On one loop of this target, a proline stood out from the surface, followed at once by a glycine and two aspartates. That short stretch offered a binder three things side by side: a greasy knob to cover, exposed backbone to hydrogen-bond, and negative charge to answer. The target was an SMI1 / KNR4 family protein from Rubripirellula obstinata, and the sequence shown may be one domain of it.

Target sequence: MVDRNSIRNLPAPQVLVDLIAANRWRHPGDDTLRKVVPMIRYPLRFLPSLEEMAFESATSIADDPKYSKLFREYRSSITTDTRDLPWLNMDRAFFVATNKVPGDDLAIALDYRTSATNPRVVASEWTDDGVLWCPVAATFTEFVDLIDL

The binder was a helical miniprotein of 94 residues, and it served as the first baseline.

Starting binder: SKITPEEFREKAEKVLEKLISEIEDPDFKELVEQAADVILNPENIAALTSSPAIYAKFLSALETLLIKVQRNPEWKEKYEPYLKELLDLLEAVR

Structure prediction before any mutation:
Amino acid sequence: MVDRNSIRNLPAPQVLVDLIAANRWRHPGDDTLRKVVPMIRYPLRFLPSLEEMAFESATSIADDPKYSKLFREYRSSITTDTRDLPWLNMDRAFFVATNKVPGDDLAIALDYRTSATNPRVVASEWTDDGVLWCPVAATFTEFVDLIDL
Amino acid sequence: SKITPEEFREKAEKVLEKLISEIEDPDFKELVEQAADVILNPENIAALTSSPAIYAKFLSALETLLIKVQRNPEWKEKYEPYLKELLDLLEAVR
């Protein structure tokens, strides 16, 4: 069986898979989410499936070779594992939530640079100089607890 | 570099107007109109070449539309060319 629980060759955390299967991976409300992720502009949309997460993550990073380099410049994206936050290696990450308003260009992402199986959670903050990727939770399981899922 | 922000605005406006006129789905039409509000905003146009954040906002607005279009084969055929033209204009103004 091809691993359908993998996104861009990154294994989805089992907690996420289980939450999606139980129909519990849902936006917890702006008030709850803002307490945990205060640096990001609202409203956000939780991506409802692994397929959606894969699709949204691919189009932000590599869907069009002509424009993906431009996105990397403006998104503090790197192609190496060794540079830490506020940079993010988009090849070792995928999005679980994105902006609802076109042009806000915001995401909550799982960053696999810290762990192959229980990635940390980061979120993008726009500044006048570009995007800073900020820590939200040391692991995805911690993030789930913080947002009461 | 190749065009000015005002040349971008004039050309982008024409492309967006034509695209909007061809959209049948009301939810997608509204989404494109929201993106057009961002892209054609005079304050954003004025900052287009001096603010990396504004340039990225335009790019992100177009990417939001591209995501929706690419998941629907009919929409991809009908609308993707307009979005690619807008992306080419955005690169030309950089």

The proline was the target's P102, and G103, D104 and D105 came after it. Nearby lay a nonpolar patch built from the target's F55, Y67, L70, F71 and Y74, with W126 at one side and the basic residues K66 and R75 among them. The binder met this surface mostly with helix 4, roughly residues 53 to 70, while helices 2 and 5 touched its edges. No measured affinities stand behind anything told here: the structures and the outcomes alike were computed, and whether any of these designs really binds is unknown.

The first variant carried S60V + E63M, both on helix 4. In the baseline, the binder's S60 packed against the target's G103 and D105 and hydrogen-bonded to the backbone of D105. E63 lay against T59, S60 and F71, with its negative charge uncomfortably near that of D105.

S60V + E63M likely made the binder a looser one than the baseline, which stayed as it was. The model could not place either new side chain reliably, so their contacts were unknown. One plausible reason was that valine, being nonpolar, could not replace serine's hydrogen bond.

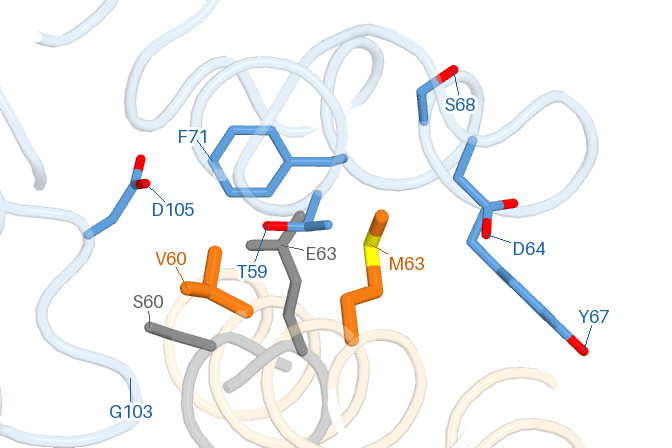
S60V and E63M on the binder, near the target's T59, F71, G103 and D105, with old side chains in gray, new ones in orange and target residues in blue. In every panel, a dashed line is a polar contact in that particular model; the discussion ignores those that don't recur across predictions.

The next variant, L59A + S60P, changed two neighbors on helix 4. The binder's L59 packed on the target's L70 and F71, in the nonpolar patch, and S60 made the contacts with G103 and D105 already described.

With L59A + S60P, the binder appeared to bind the target much less tightly, and the baseline was kept. Again neither new side chain had a dependable position. Proline tends to disrupt the middle of a helix, which may have contributed, but the pair was tested together and the share of each substitution stayed unknown.

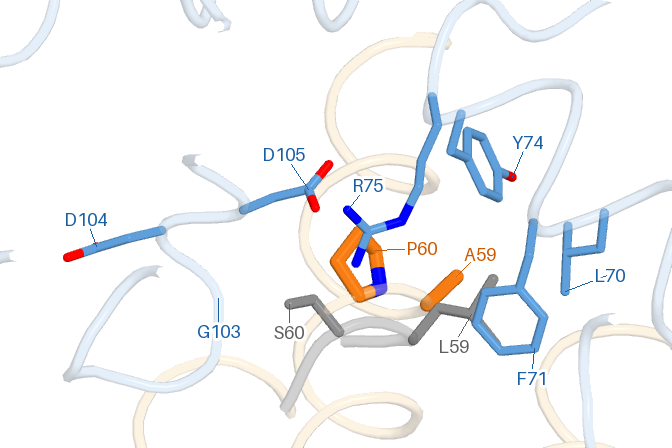
L59A and S60P on the binder, near the target's L70, F71, G103 and D105.

L59Q + R71Q returned to position 59 and added a change in the loop just after helix 4. There the binder's R71 packed on the target's F55 and formed a salt bridge with E52.

With L59Q + R71Q in place, predicted binding fell sharply, so the baseline did not change. The new side chains could not be placed with confidence. A likely reason was that glutamine set a polar group against the nonpolar L70 and F71.

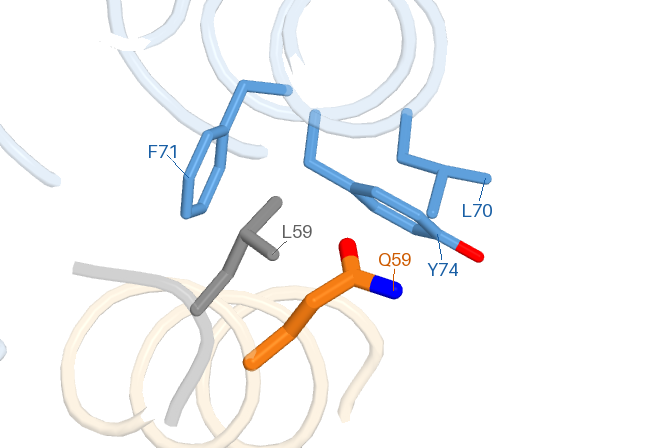
L59Q on the binder, near the target's L70, F71 and Y74.

A56F + E63D enlarged one helix 4 side chain and shortened another. The binder's A56 had touched only the target's Y74, and E63 had lain against T59, S60 and F71, close to the like charge of D105.

A56F + E63D likely made the binder a much tighter one than the baseline, and this variant became the new baseline. F56 now packed on F71, Y74, R75, D105 and W126, while D63 lay against I61 and F71 and formed a salt bridge with R75. The binder's A35 also gained contact with P102, though A53 lost W126. The broad aromatic ring at 56 probably helped by covering more of the patch, but the two substitutions were never tested apart.

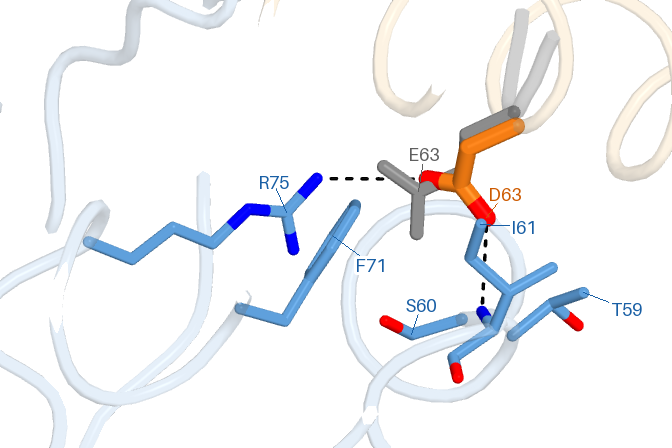
E63D on the binder, near the target's I61, F71 and R75.

D63V + Q70W then altered two more places on helix 4. In the new baseline, the binder's D63 held its salt bridge with the target's R75 and packed on I61 and F71. Q70, near the helix's end, only grazed F55.

With D63V + Q70W, the binder appeared to bind the target less tightly, and the baseline stood. V63 kept only F71, and W70 found no lasting contact with the target. S60 shifted from G103 to F71, and T64 lost P102. The missing charge pair with R75 was a likely cause, since valine carries no charge.

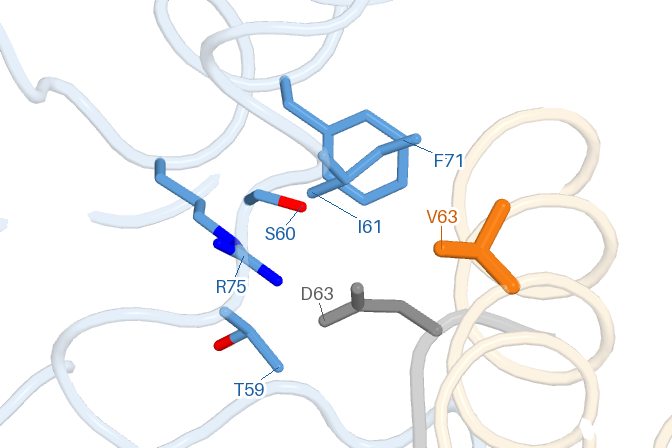
D63V on the binder, near the target's I61, F71 and R75.

K57H + E91I paired a helix 4 change with one on helix 5. The binder's K57 packed on the target's G103 and formed a salt bridge with D104; E91 made only slight contact with Y67.

With K57H + E91I in place, predicted binding fell, and the baseline was retained. H57 still packed on G103 and hydrogen-bonded to its backbone, but the salt bridge with D104 was gone. I91 packed on Y67 and L70, a gain that evidently did not make up the difference. Histidine is mostly uncharged at neutral pH, so the weaker answer to D104 may have mattered.

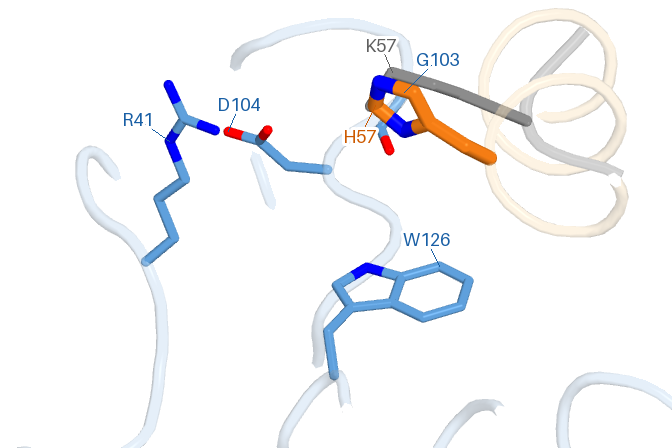
K57H on the binder, near the target's R41, G103, D104 and W126.

T64F + I67K swapped characters along helix 4: a small polar residue became a large aromatic one, and a greasy residue became a charged one. The binder's T64 had packed on the target's P102, and I67 on F55, E56 and T59.

T64F + I67K likely made the binder tighter than the baseline, and it was carried forward. F64 packed on both K100 and P102. K67 kept F55 and hydrogen-bonded to the backbone of E56, even though its positive charge sat near that of R75. The larger nonpolar surface of phenylalanine against P102 was a reasonable explanation, though K67's new hydrogen bond could equally have contributed.

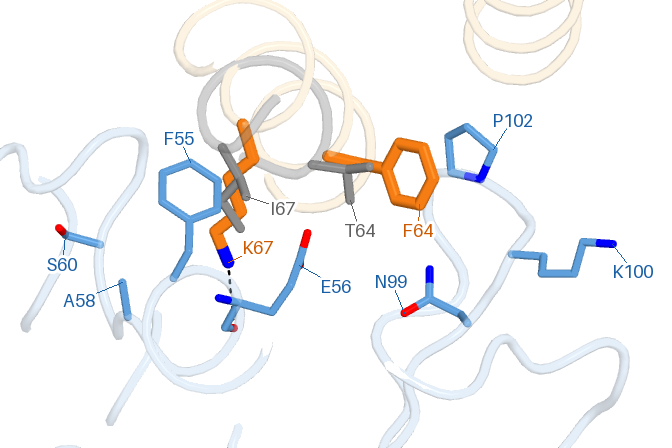
T64F and I67K on the binder, near the target's F55, E56, K100 and P102.

Q70E + R71N worked at the end of helix 4 and the loop beyond it. The binder's Q70 hardly met the target, brushing A62, while R71 packed on F55 and held its salt bridge with E52.

With Q70E + R71N, the binder appeared to bind the target more tightly, and the variant became the baseline. E70 now packed on F55, and N71 stayed on F55 without the salt bridge to E52. The added contact was modest and a charge pair had been lost, so the contacts did not really explain the gain.

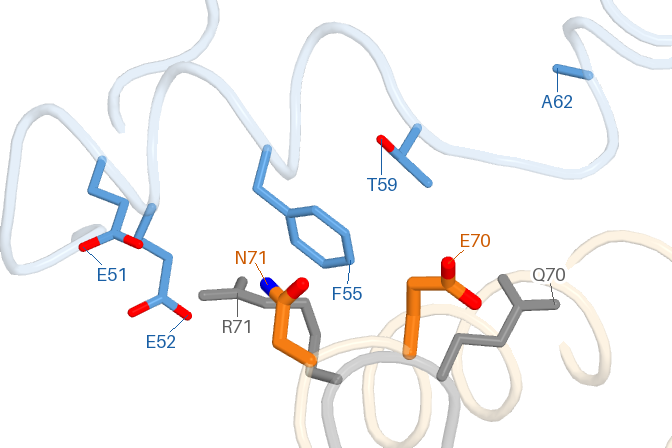
Q70E and R71N on the binder, near the target's E52, F55 and A62.

Y55F + L59I made two conservative changes on helix 4. The binder's Y55 packed on the target's L70, and L59 now packed on Y67, L70 and F71.

With Y55F + L59I in place, predicted binding fell, so the baseline was unchanged. F55 kept L70, and I59 kept L70 and F71 but let go of Y67. Elsewhere, K57 lost its salt bridge with D104 and A35 lost P102. That broken charge pair was the clearest candidate for the loss.

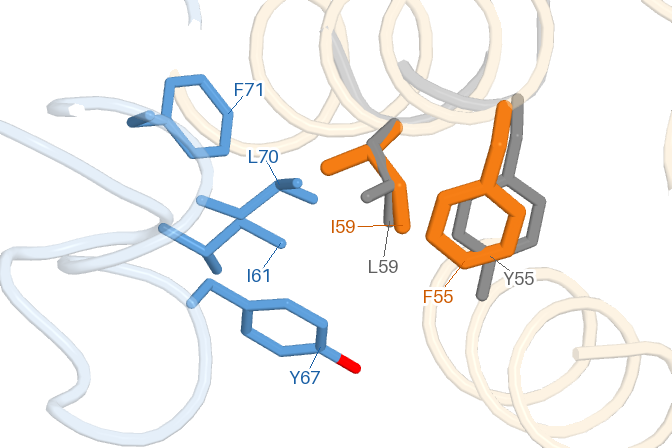
Y55F and L59I on the binder, near the target's Y67, L70 and F71.

E80K + E91L changed two acids on helix 5. The binder's E80 had no steady contact with the target. E91, by now, formed a salt bridge with K66 and a hydrogen bond with Y67.

E80K + E91L likely made the binder looser than the baseline, which was kept. K80 still touched nothing steadily, and L91 packed on K66 and Y67. Leucine could cover those residues but could not pair with the positive charge of K66, a likely reason for the drop.

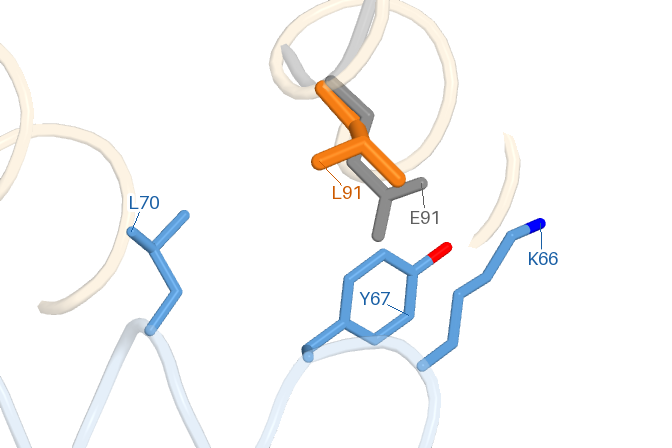
E91L on the binder, near the target's K66, Y67 and L70, with the old binder laid onto the new pose.

L31F + F56Y put a larger ring on helix 2 and a hydroxyl on the ring at position 56. The binder's L31 just reached the target's K100 and P102, while F56 packed on F71, Y74, D105 and W126.

With L31F + F56Y, the binder appeared to bind the target less tightly, and the baseline remained. F31 packed on P102, and Y56 kept all four of its partners and added a hydrogen bond to D105. S60, however, lost its own hydrogen bond to D105. With gains and losses this evenly matched, the contacts did not settle why the variant ranked lower.

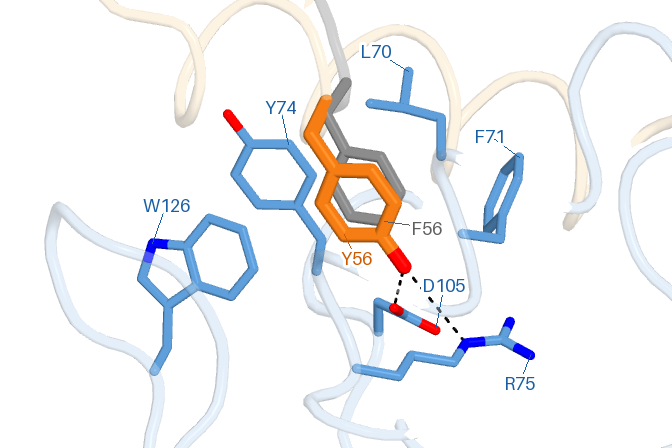
F56Y on the binder, near the target's F71, Y74, D105 and W126.

A61T + F64I touched two helix 4 residues that faced the target's loop. The binder's A61 packed on P102, and F64 on K100 and P102.

With A61T + F64I in place, predicted binding fell steeply, and the baseline was not replaced. T61 scarcely met P102 and G103, and I64 kept P102 but lost K100. A35 also came away from P102, and S60 lost its hydrogen bond to D105. Poorer cover over the proline was the likely common thread, although neither substitution could be blamed alone.

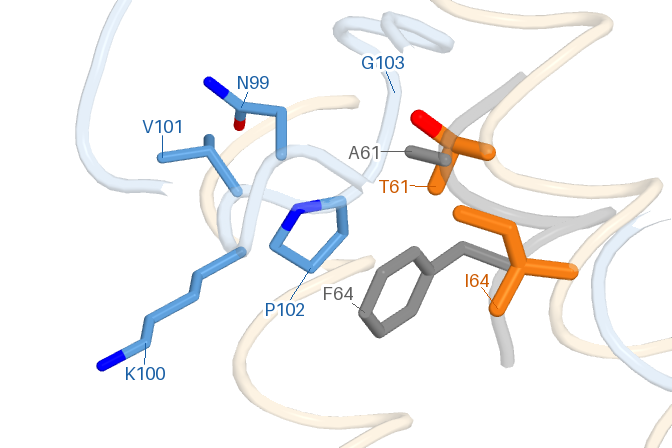
A61T and F64I on the binder, near the target's K100, P102 and G103.

L59Y + E91Q tried an aromatic ring at 59 and removed the charge at 91. The binder's L59 packed on the target's Y67, L70 and F71; E91 held K66 by a salt bridge and Y67 by a hydrogen bond.

L59Y + E91Q likely made the binder looser than the baseline, which stood. Y59 lost F71, Q91 had only faint contact with K66 and Y67, and both A35 and L87 lost contacts elsewhere. Neutral glutamine could not form the salt bridge with K66, which may have counted against the variant.

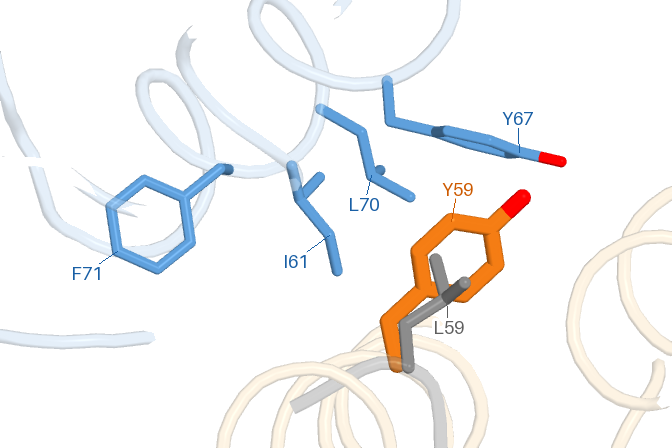
L59Y on the binder, near the target's Y67, L70 and F71.

L59Y + L66G tested the same tyrosine beside a different change. The binder's L66, also on helix 4, made only marginal contact with the target's I61.

With L59Y + L66G, the binder appeared to bind the target less tightly, and the baseline was kept. This time Y59 held Y67, L70 and F71. G66 had no steady contact, K67 lost its hydrogen bond to the backbone of E56, and L87 lost I61. Glycine makes a helix more flexible, which may have disturbed the neighboring contacts.

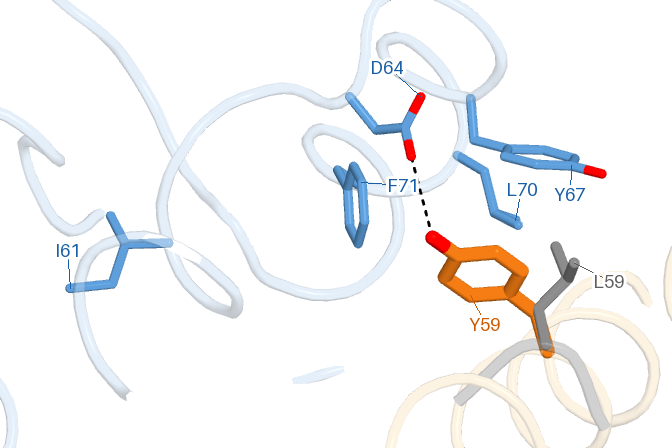
L59Y on the binder, near the target's I61, Y67, L70 and F71.

K67H + E91Q changed a polar contact on each of two helices. The binder's K67 packed on the target's F55 and T59 and hydrogen-bonded to the backbone of E56, while E91 held K66 and Y67.

With K67H + E91Q in place, predicted binding fell, and the baseline did not move. H67 packed on F55, T59 and S60 but no longer hydrogen-bonded to E56, and Q91 again touched K66 and Y67 only weakly. Losing polar partners at both positions was the likeliest reason.

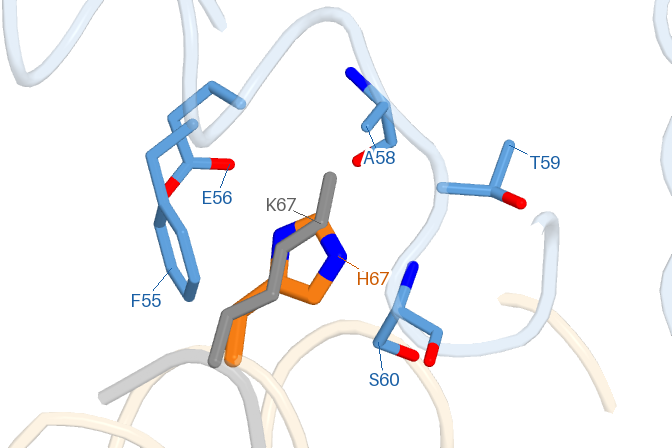
K67H on the binder, near the target's F55, E56, T59 and S60.

The best design of the series was therefore the one that had stood as baseline since Q70E + R71N. It differed from the starting binder by A56F, E63D, T64F, I67K, Q70E and R71N, and it was predicted to bind far more tightly.

Final binder: SKITPEEFREKAEKVLEKLISEIEDPDFKELVEQAADVILNPENIAALTSSPAIYFKFLSALDFLLKKVENNPEWKEKYEPYLKELLDLLEAVR

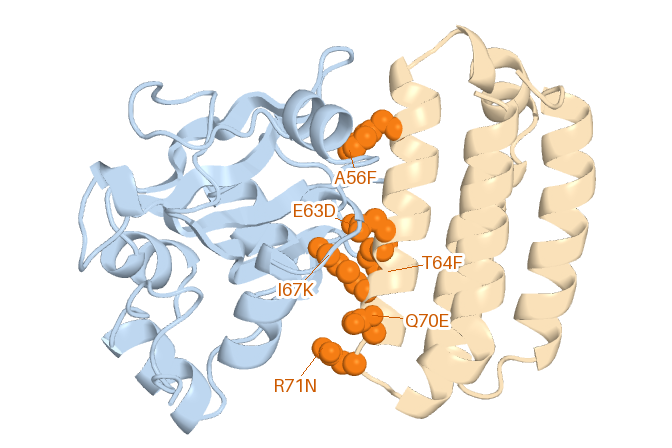
The whole final complex, with the target in pale blue, the binder in pale orange, and the side chains that differ from the start as orange spheres.

Taken together, the predictions favored a helix that laid nonpolar side chains over the target's patch and loop and placed charges only where a partner waited. Position 56 favored a large aromatic residue against F71, Y74 and W126, and phenylalanine outranked tyrosine there, though L31F came along with the tyrosine. Position 59 favored leucine: alanine, glutamine, isoleucine and tyrosine all ranked lower, each alongside another change, and tyrosine did so even when it kept every contact. Around P102, the predictions favored a small alanine at 61 and a phenylalanine at 64.

Among the polar positions, they favored serine at 60 near D105, lysine at 57 facing D104, aspartate at 63 facing R75, and glutamate at 91 facing K66. Lysine at 67, reaching the backbone of E56, was favored over both isoleucine and histidine. Glutamate at 70 and asparagine at 71 were favored as a pair, for reasons the contacts left open. The things to avoid were proline or valine at 60, uncharged replacements at 63 and 91, and glycine at 66. Because every variant carried two substitutions, each of these lessons remained a lead to test singly, not a settled rule.